Mutating a minibinder against a Beauveria cell wall protein

The surface that the binder covered on its target, a cell wall protein from Beauveria, was helical and largely nonpolar. Leucines, a valine and alanines made up much of it, with threonines and a few charged residues alongside. Every structure and outcome here was computed, so these are forecasts of binding, with nothing measured.

Target sequence: MKFSVQLALACFSVGVLSNATPRHPTTTIQNVIGECQTGVDNLDTECKAYDGGDTSLLQKTATTLVDIIVRGNTEIAVQPSLSLSATLELTTTVTTFIDHVKILTETLKAKRDVVKAALKCGLVRENIDVINTAAGTFIGTVVGKCNPLAQEVAKQKAQILQALLNGCKEDYSTVNCP

Starting binder, 77 residues: SKEALIEFISDIIRYLWLKYGMKNPIVRAAKRELIQKIKQVKGESDEELSDEEFEEELENIKNLPYMKEALKKKKQQ

Structure prediction before any mutation:
Amino acid sequence: MKFSVQLALACFSVGVLSNATPRHPTTTIQNVIGECQTGVDNLDTECKAYDGGDTSLLQKTATTLVDIIVRGNTEIAVQPSLSLSATLELTTTVTTFIDHVKILTETLKAKRDVVKAALKCGLVRENIDVINTAAGTFIGTVVGKCNPLAQEVAKQKAQILQALLNGCKEDYSTVNCP
Amino acid sequence: SKEALIEFISDIIRYLWLKYGMKNPIVRAAKRELIQKIKQVKGESDEELSDEEFEEELENIKNLPYMKEALKKKKQQ
Repeated sequence: MKFSVQLALACFSVGVLSNATPRHPTTTIQNVIGECQTGVDNLDTECKAYDGGDTSLLQKTATTLVDIIVRGNTEIAVQPSLSLSATLELTTTVTTFIDHVKILTETLKAKRDVVKAALKCGLVRENIDVINTAAGTFIGTVVGKCNPLAQEVAKQKAQILQALLNGCKEDYSTVNCP
Repeated sequence: SKEALIEFISDIIRYLWLKYGMKNPIVRAAKRELIQKIKQVKGESDEELSDEEFEEELENIKNLPYMKEALKKKKQQ
């Protein structure tokens, strides 16, 4: 079949003629983690600026982070399993991301008294729960793409991130942030 | 983050050694790749290891503090 109208329309609708990036599963996963990191940093900025007033921007930023994580999880879930070399290439990206999450959790802890005085502990706790649920699914998906020979060690390293998320939840528990 | 990568690779090598043993041929290629990567990260080599170089590096890794302690504990059990 040559250059028919039907063939041209099919090619343009599928994106075969686009400059879409070739399949680079490691690059896709790294880009998704980078987008999550930007969302974390934006939330950290809004948390640092929070002085006890209106929470609309803080809430919008938290919702945006959840949307980034959920969409990113879908993008990673469709990637093929990684080679051992490709799994190792993720290490710096993941380590940097964990450092940024740690900064956010420290900021949230430092703001706990401001949030308490504003009577917003319940709101922040609900957002932490939604973020932690989405992040838990995301972590599981990333580990699941790692090479099978590295998955148990990758899971152990992912526990560092899970501990940060659990610590943040505890900092805003009904005991610590009534 | 060279340190985090070296630690991750070292943890994988330790896990594979303790779980599958030194002689398991299924994971031998994975161990070679991991050792090669550590050498690359440290700036020591970009070339594939010969069989002789690989065996030398396995012996060097066996003598690292983490590996000595892990092998000692396994032998005691």

The binder's first helix laid F8 across target T87, L88, T91, V153, A154 and K157. On the same helix, I12, Y15 and L16 covered the target stretch from L149 to V153, while E7 and D11 formed salt bridges with target K157. The second helix brought E33, L34 and K37 against target L84 and L88. Each mutant was built on the running best, initially this design, and compared with it.

The first mutant changed E to A at position 7 and I to M at position 9, and predicted binding fell sharply. Alanine could not keep the salt bridge to target K157, and flexible methionine replaced a branched side chain resting on target L88. The mutant had no reliable placement on the target, so neither change could be singled out.

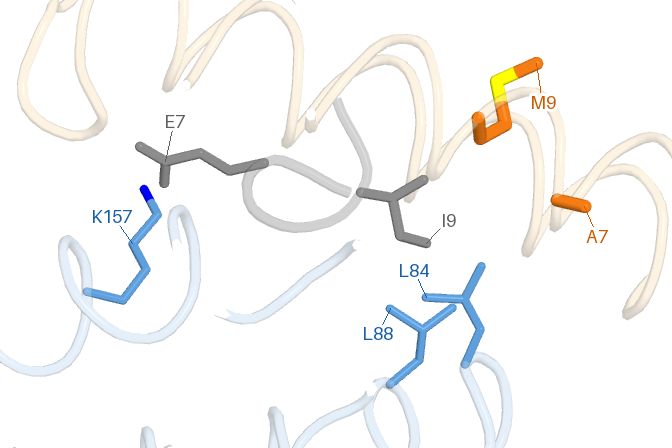
E to A at position 7 and I to M at position 9, overlaid on the earlier pose near target L84, L88 and K157, with old side chains gray, new ones orange and target residues blue. Only one of the repeated predictions is pictured each time, with dashes for its possible hydrogen bonds; the text follows the consensus of the predictions, so the two can differ.

Combining E to D at position 7 with Y to R at position 15 made the modelled interaction much weaker. Aspartate kept the charge but had less reach toward target K157, and arginine removed an aromatic ring from target E152 and V153. Either might have mattered, but the pose was too uncertain to tell.

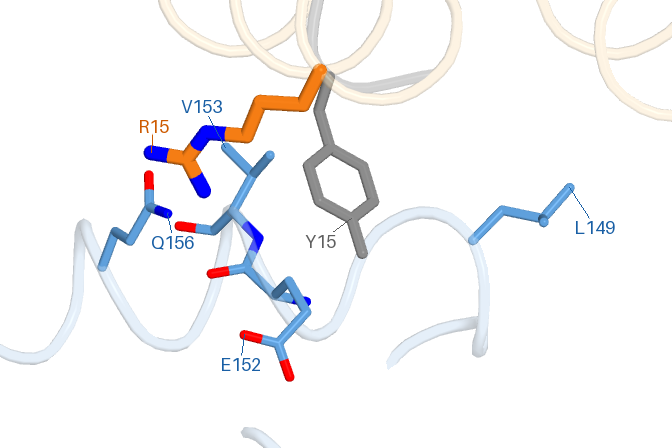
Y to R at position 15, overlaid on the earlier pose, with target L149, E152, V153 and Q156.

With F to M at position 8 and E to K at position 33, computed binding went far down. Methionine lacked the broad, flat face that binder F8 had set among the target's nonpolar side chains, and lysine reversed the charge beside target L84. Losing the ring seemed the likelier cause, though there was no dependable pose to check.

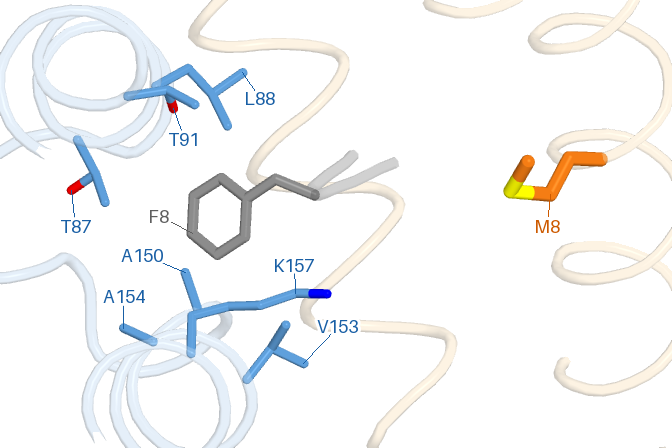
F to M at position 8, overlaid on the earlier pose, among target T87, L88, T91, V153 and K157.

Next came A to E at position 4 and I to V at position 9, which reduced predicted binding. The glutamate kept alanine's contact with target T95 and added a hydrogen bond to it, but also sat near the negative charge of target D99. Valine still rested on target L88. Charge repulsion may have outweighed the new bond.

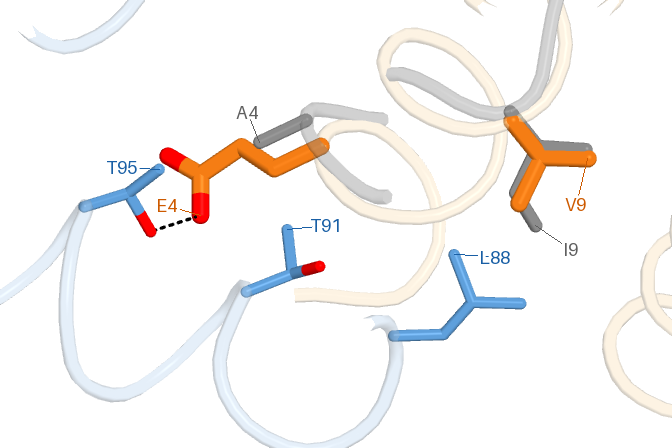
A to E at position 4 and I to V at position 9, with target L88, T91 and T95.

A to I at position 30, together with S to D at position 45, gave a large predicted loss. Binder A30, on the second helix, had only grazed target L84 and L149, and S45 lay in a loop without lasting target contact. The complex could not be modelled with confidence, but isoleucine may have been too bulky for the gap.

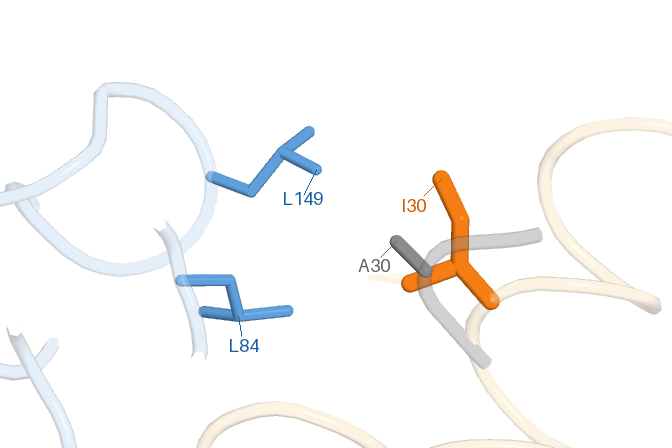
A to I at position 30, with target L84 and L149.

The pairing of E to K at position 7 and Y to R at position 15 was expected to reduce affinity greatly. It put a positive charge where the binder had paired with target K157 and again took the ring off target V153. No trustworthy pose emerged. Both mutants carrying R15 had also altered position 7, so the effects stayed entangled.

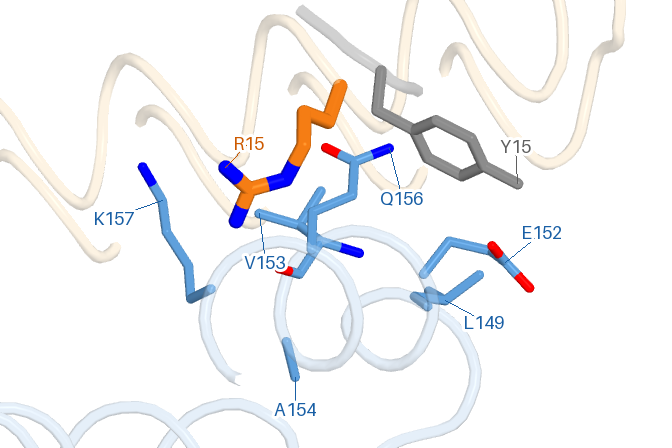
Y to R at position 15, overlaid on the earlier pose, with target E152, V153, Q156 and K157.

I to V at position 9 returned with A to V at position 30, and the modelled interaction became far weaker. No convincing pose was found. Since the earlier mutant with V9 had kept its contact with target L88 and lost less, suspicion fell on the branched side chain at position 30.

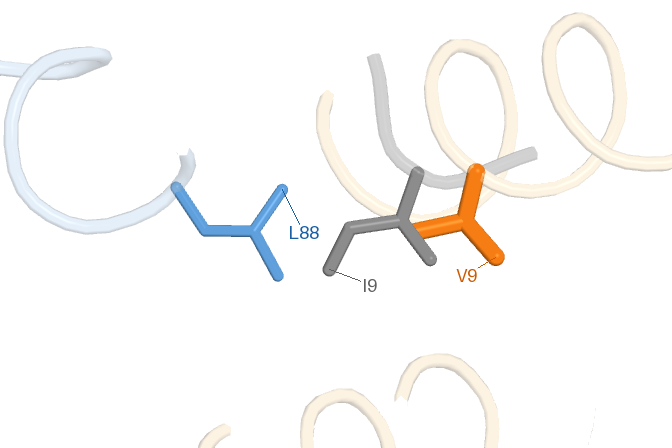
I to V at position 9, overlaid on the earlier pose, beside target L88.

On the second helix, E to T at position 33 and L to M at position 34 lowered computed binding steeply. Both original residues had lain against target L84, and the leucine also met target L88. A shorter side chain and a more flexible one may have loosened that fit, although the mutant's placement was uncertain.

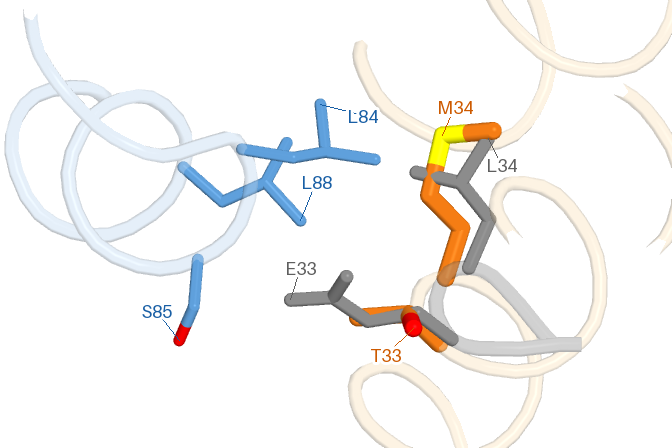
E to T at position 33 and L to M at position 34, with target L84, S85 and L88.

When I to A at position 9 was combined with A to K at position 29, predicted binding improved. Alanine still touched target L88, while position 29, on the second helix, made no persistent target contact in either form. A smaller residue may have let the helices settle more comfortably around that leucine, but the mutations were not tested apart. Both were carried into the new running best.

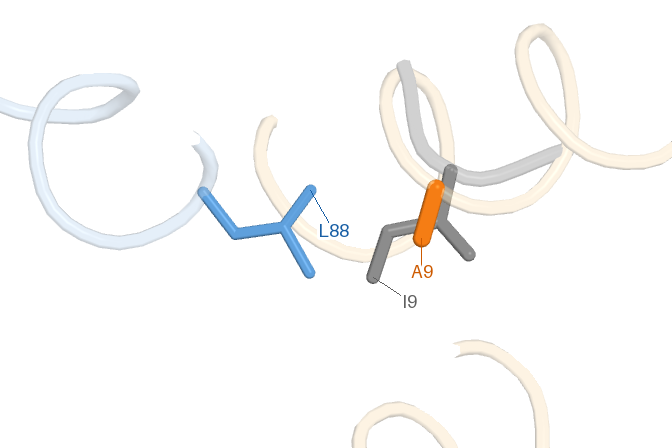
I to A at position 9, beside target L88.

I to E at position 26 and E to Y at position 33 made the modelled interaction stronger. Binder E33 had by then only brushed target L84 and S85, whereas tyrosine packed against both and hydrogen bonded to S85. A ring with a polar hydroxyl suited that mixed patch and plausibly contributed, since position 26 stayed off the target. The gain came despite binder F8 losing target T91, and binder A9 and K37 losing target L88. This mutant became the running best.

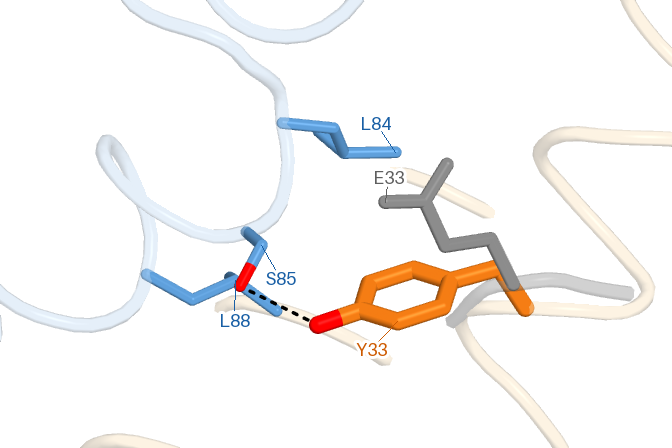
E to Y at position 33, with target L84, S85 and L88.

K to I at position 31 and L to T at position 64 produced a predicted gain. Neither site, one on the second helix and one in a loop, held a target contact before or after, so their contacts offered no explanation. Both mutations were kept in the running best.

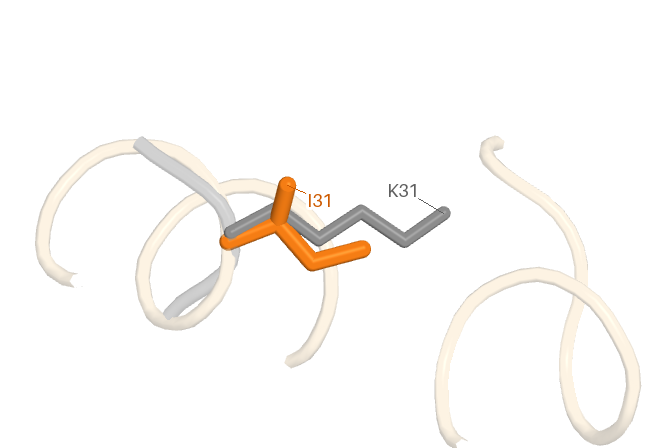
K to I at position 31, with no target residue near enough to draw.

With A to F at position 30 and K to R at position 37, predicted binding was greatly reduced. The new ring packed against target L149, which alanine had hardly reached, and arginine preserved a contact with target L88 that the lysine had regained. Added contact was evidently not enough. All three larger residues tried at position 30 accompanied large losses, suggesting limited room, though each had a partner mutation.

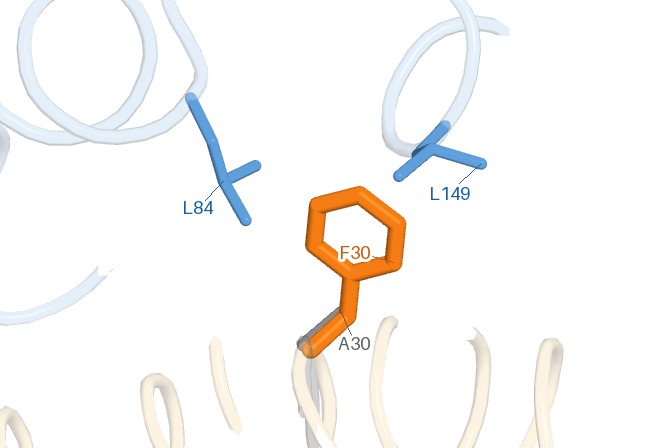
A to F at position 30 near target L84 and L149, with the old binder overlaid on the new pose.

F to L at position 8, with D to T at position 11, sent computed binding down sharply. Leucine touched target L88, T91 and K157 but gave up the ring's contacts with T87, V153 and A154. Threonine met target V153 and forfeited the salt bridge to K157, and binder I12 came away from target A150. Weakening both the nonpolar centre and its neighbouring charge pair probably accounted for the drop.

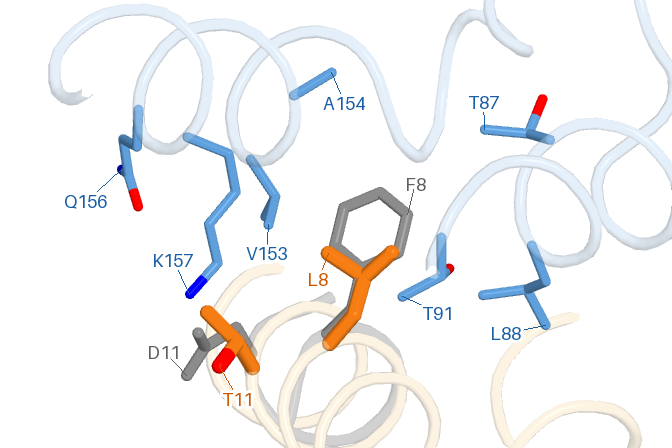
F to L at position 8 and D to T at position 11, with target T87, L88, T91, V153, A154 and K157.

The mutant with L to M at position 16 and E to F at position 26 showed a large predicted loss. Methionine lay on target L149 as leucine had, and position 26 still had no consistent target contact. The contacts left this result unexplained.

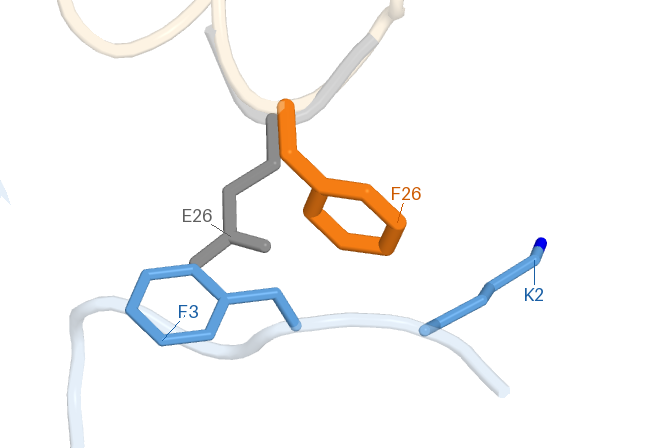
E to F at position 26, with target K2 and F3 and the old binder overlaid on the new pose.

A to T at position 4 and A to W at position 9 left the modelled interaction much weaker. Threonine only skimmed target T95, much as alanine had. Tryptophan packed on target T91 and hydrogen bonded to it, but the binder shifted, perhaps to accommodate the bulk. Binder L5 gained target T92 and T95, and binder I12 gained target L88. Against that, binder S1 lost a backbone hydrogen bond to target T92, E7 its salt bridge to K157, and F8 its contact with T87.

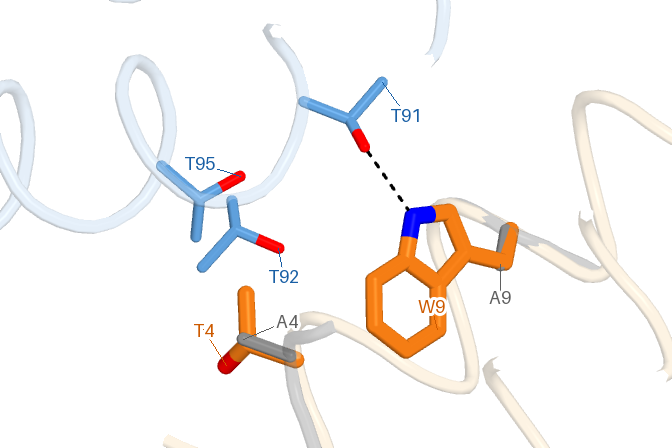
A to T at position 4 and A to W at position 9, near target T91, T92 and T95, with the old binder overlaid on the new pose.

The best design overall carried A9, E26, K29, I31, Y33 and T64. Its interface was confidently modelled, and its predicted binding was far better than that of the starting design.

Final binder: SKEALIEFASDIIRYLWLKYGMKNPEVRKAIRYLIQKIKQVKGESDEELSDEEFEEELENIKNTPYMKEALKKKKQQ

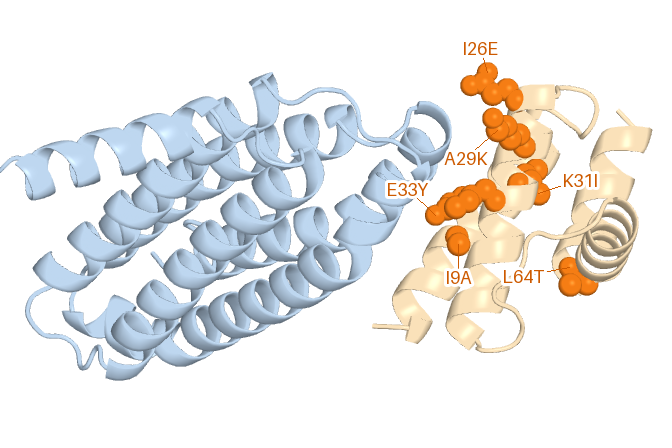
The whole final complex, with the target pale blue, the binder pale orange and side chains that differ from the start as orange spheres.

Because mutations always came in pairs, the preferences at single positions were inferences. The predictions favored a broad aromatic ring at binder position 8, spanning target L88 and V153, with acidic E7 and D11 reaching target K157. The best design also kept nonpolar L5, I12, L16 and L34 against the target, Y15 over target E152 and V153, and K37 on target L88. At binder position 33 the predictions favored tyrosine, able to cover target L84 while bonding to S85, and at positions 9 and 30, small alanines. They argued against bulk at those two sites, a negative charge near target D99, and trading the central ring or salt bridges for new contacts elsewhere.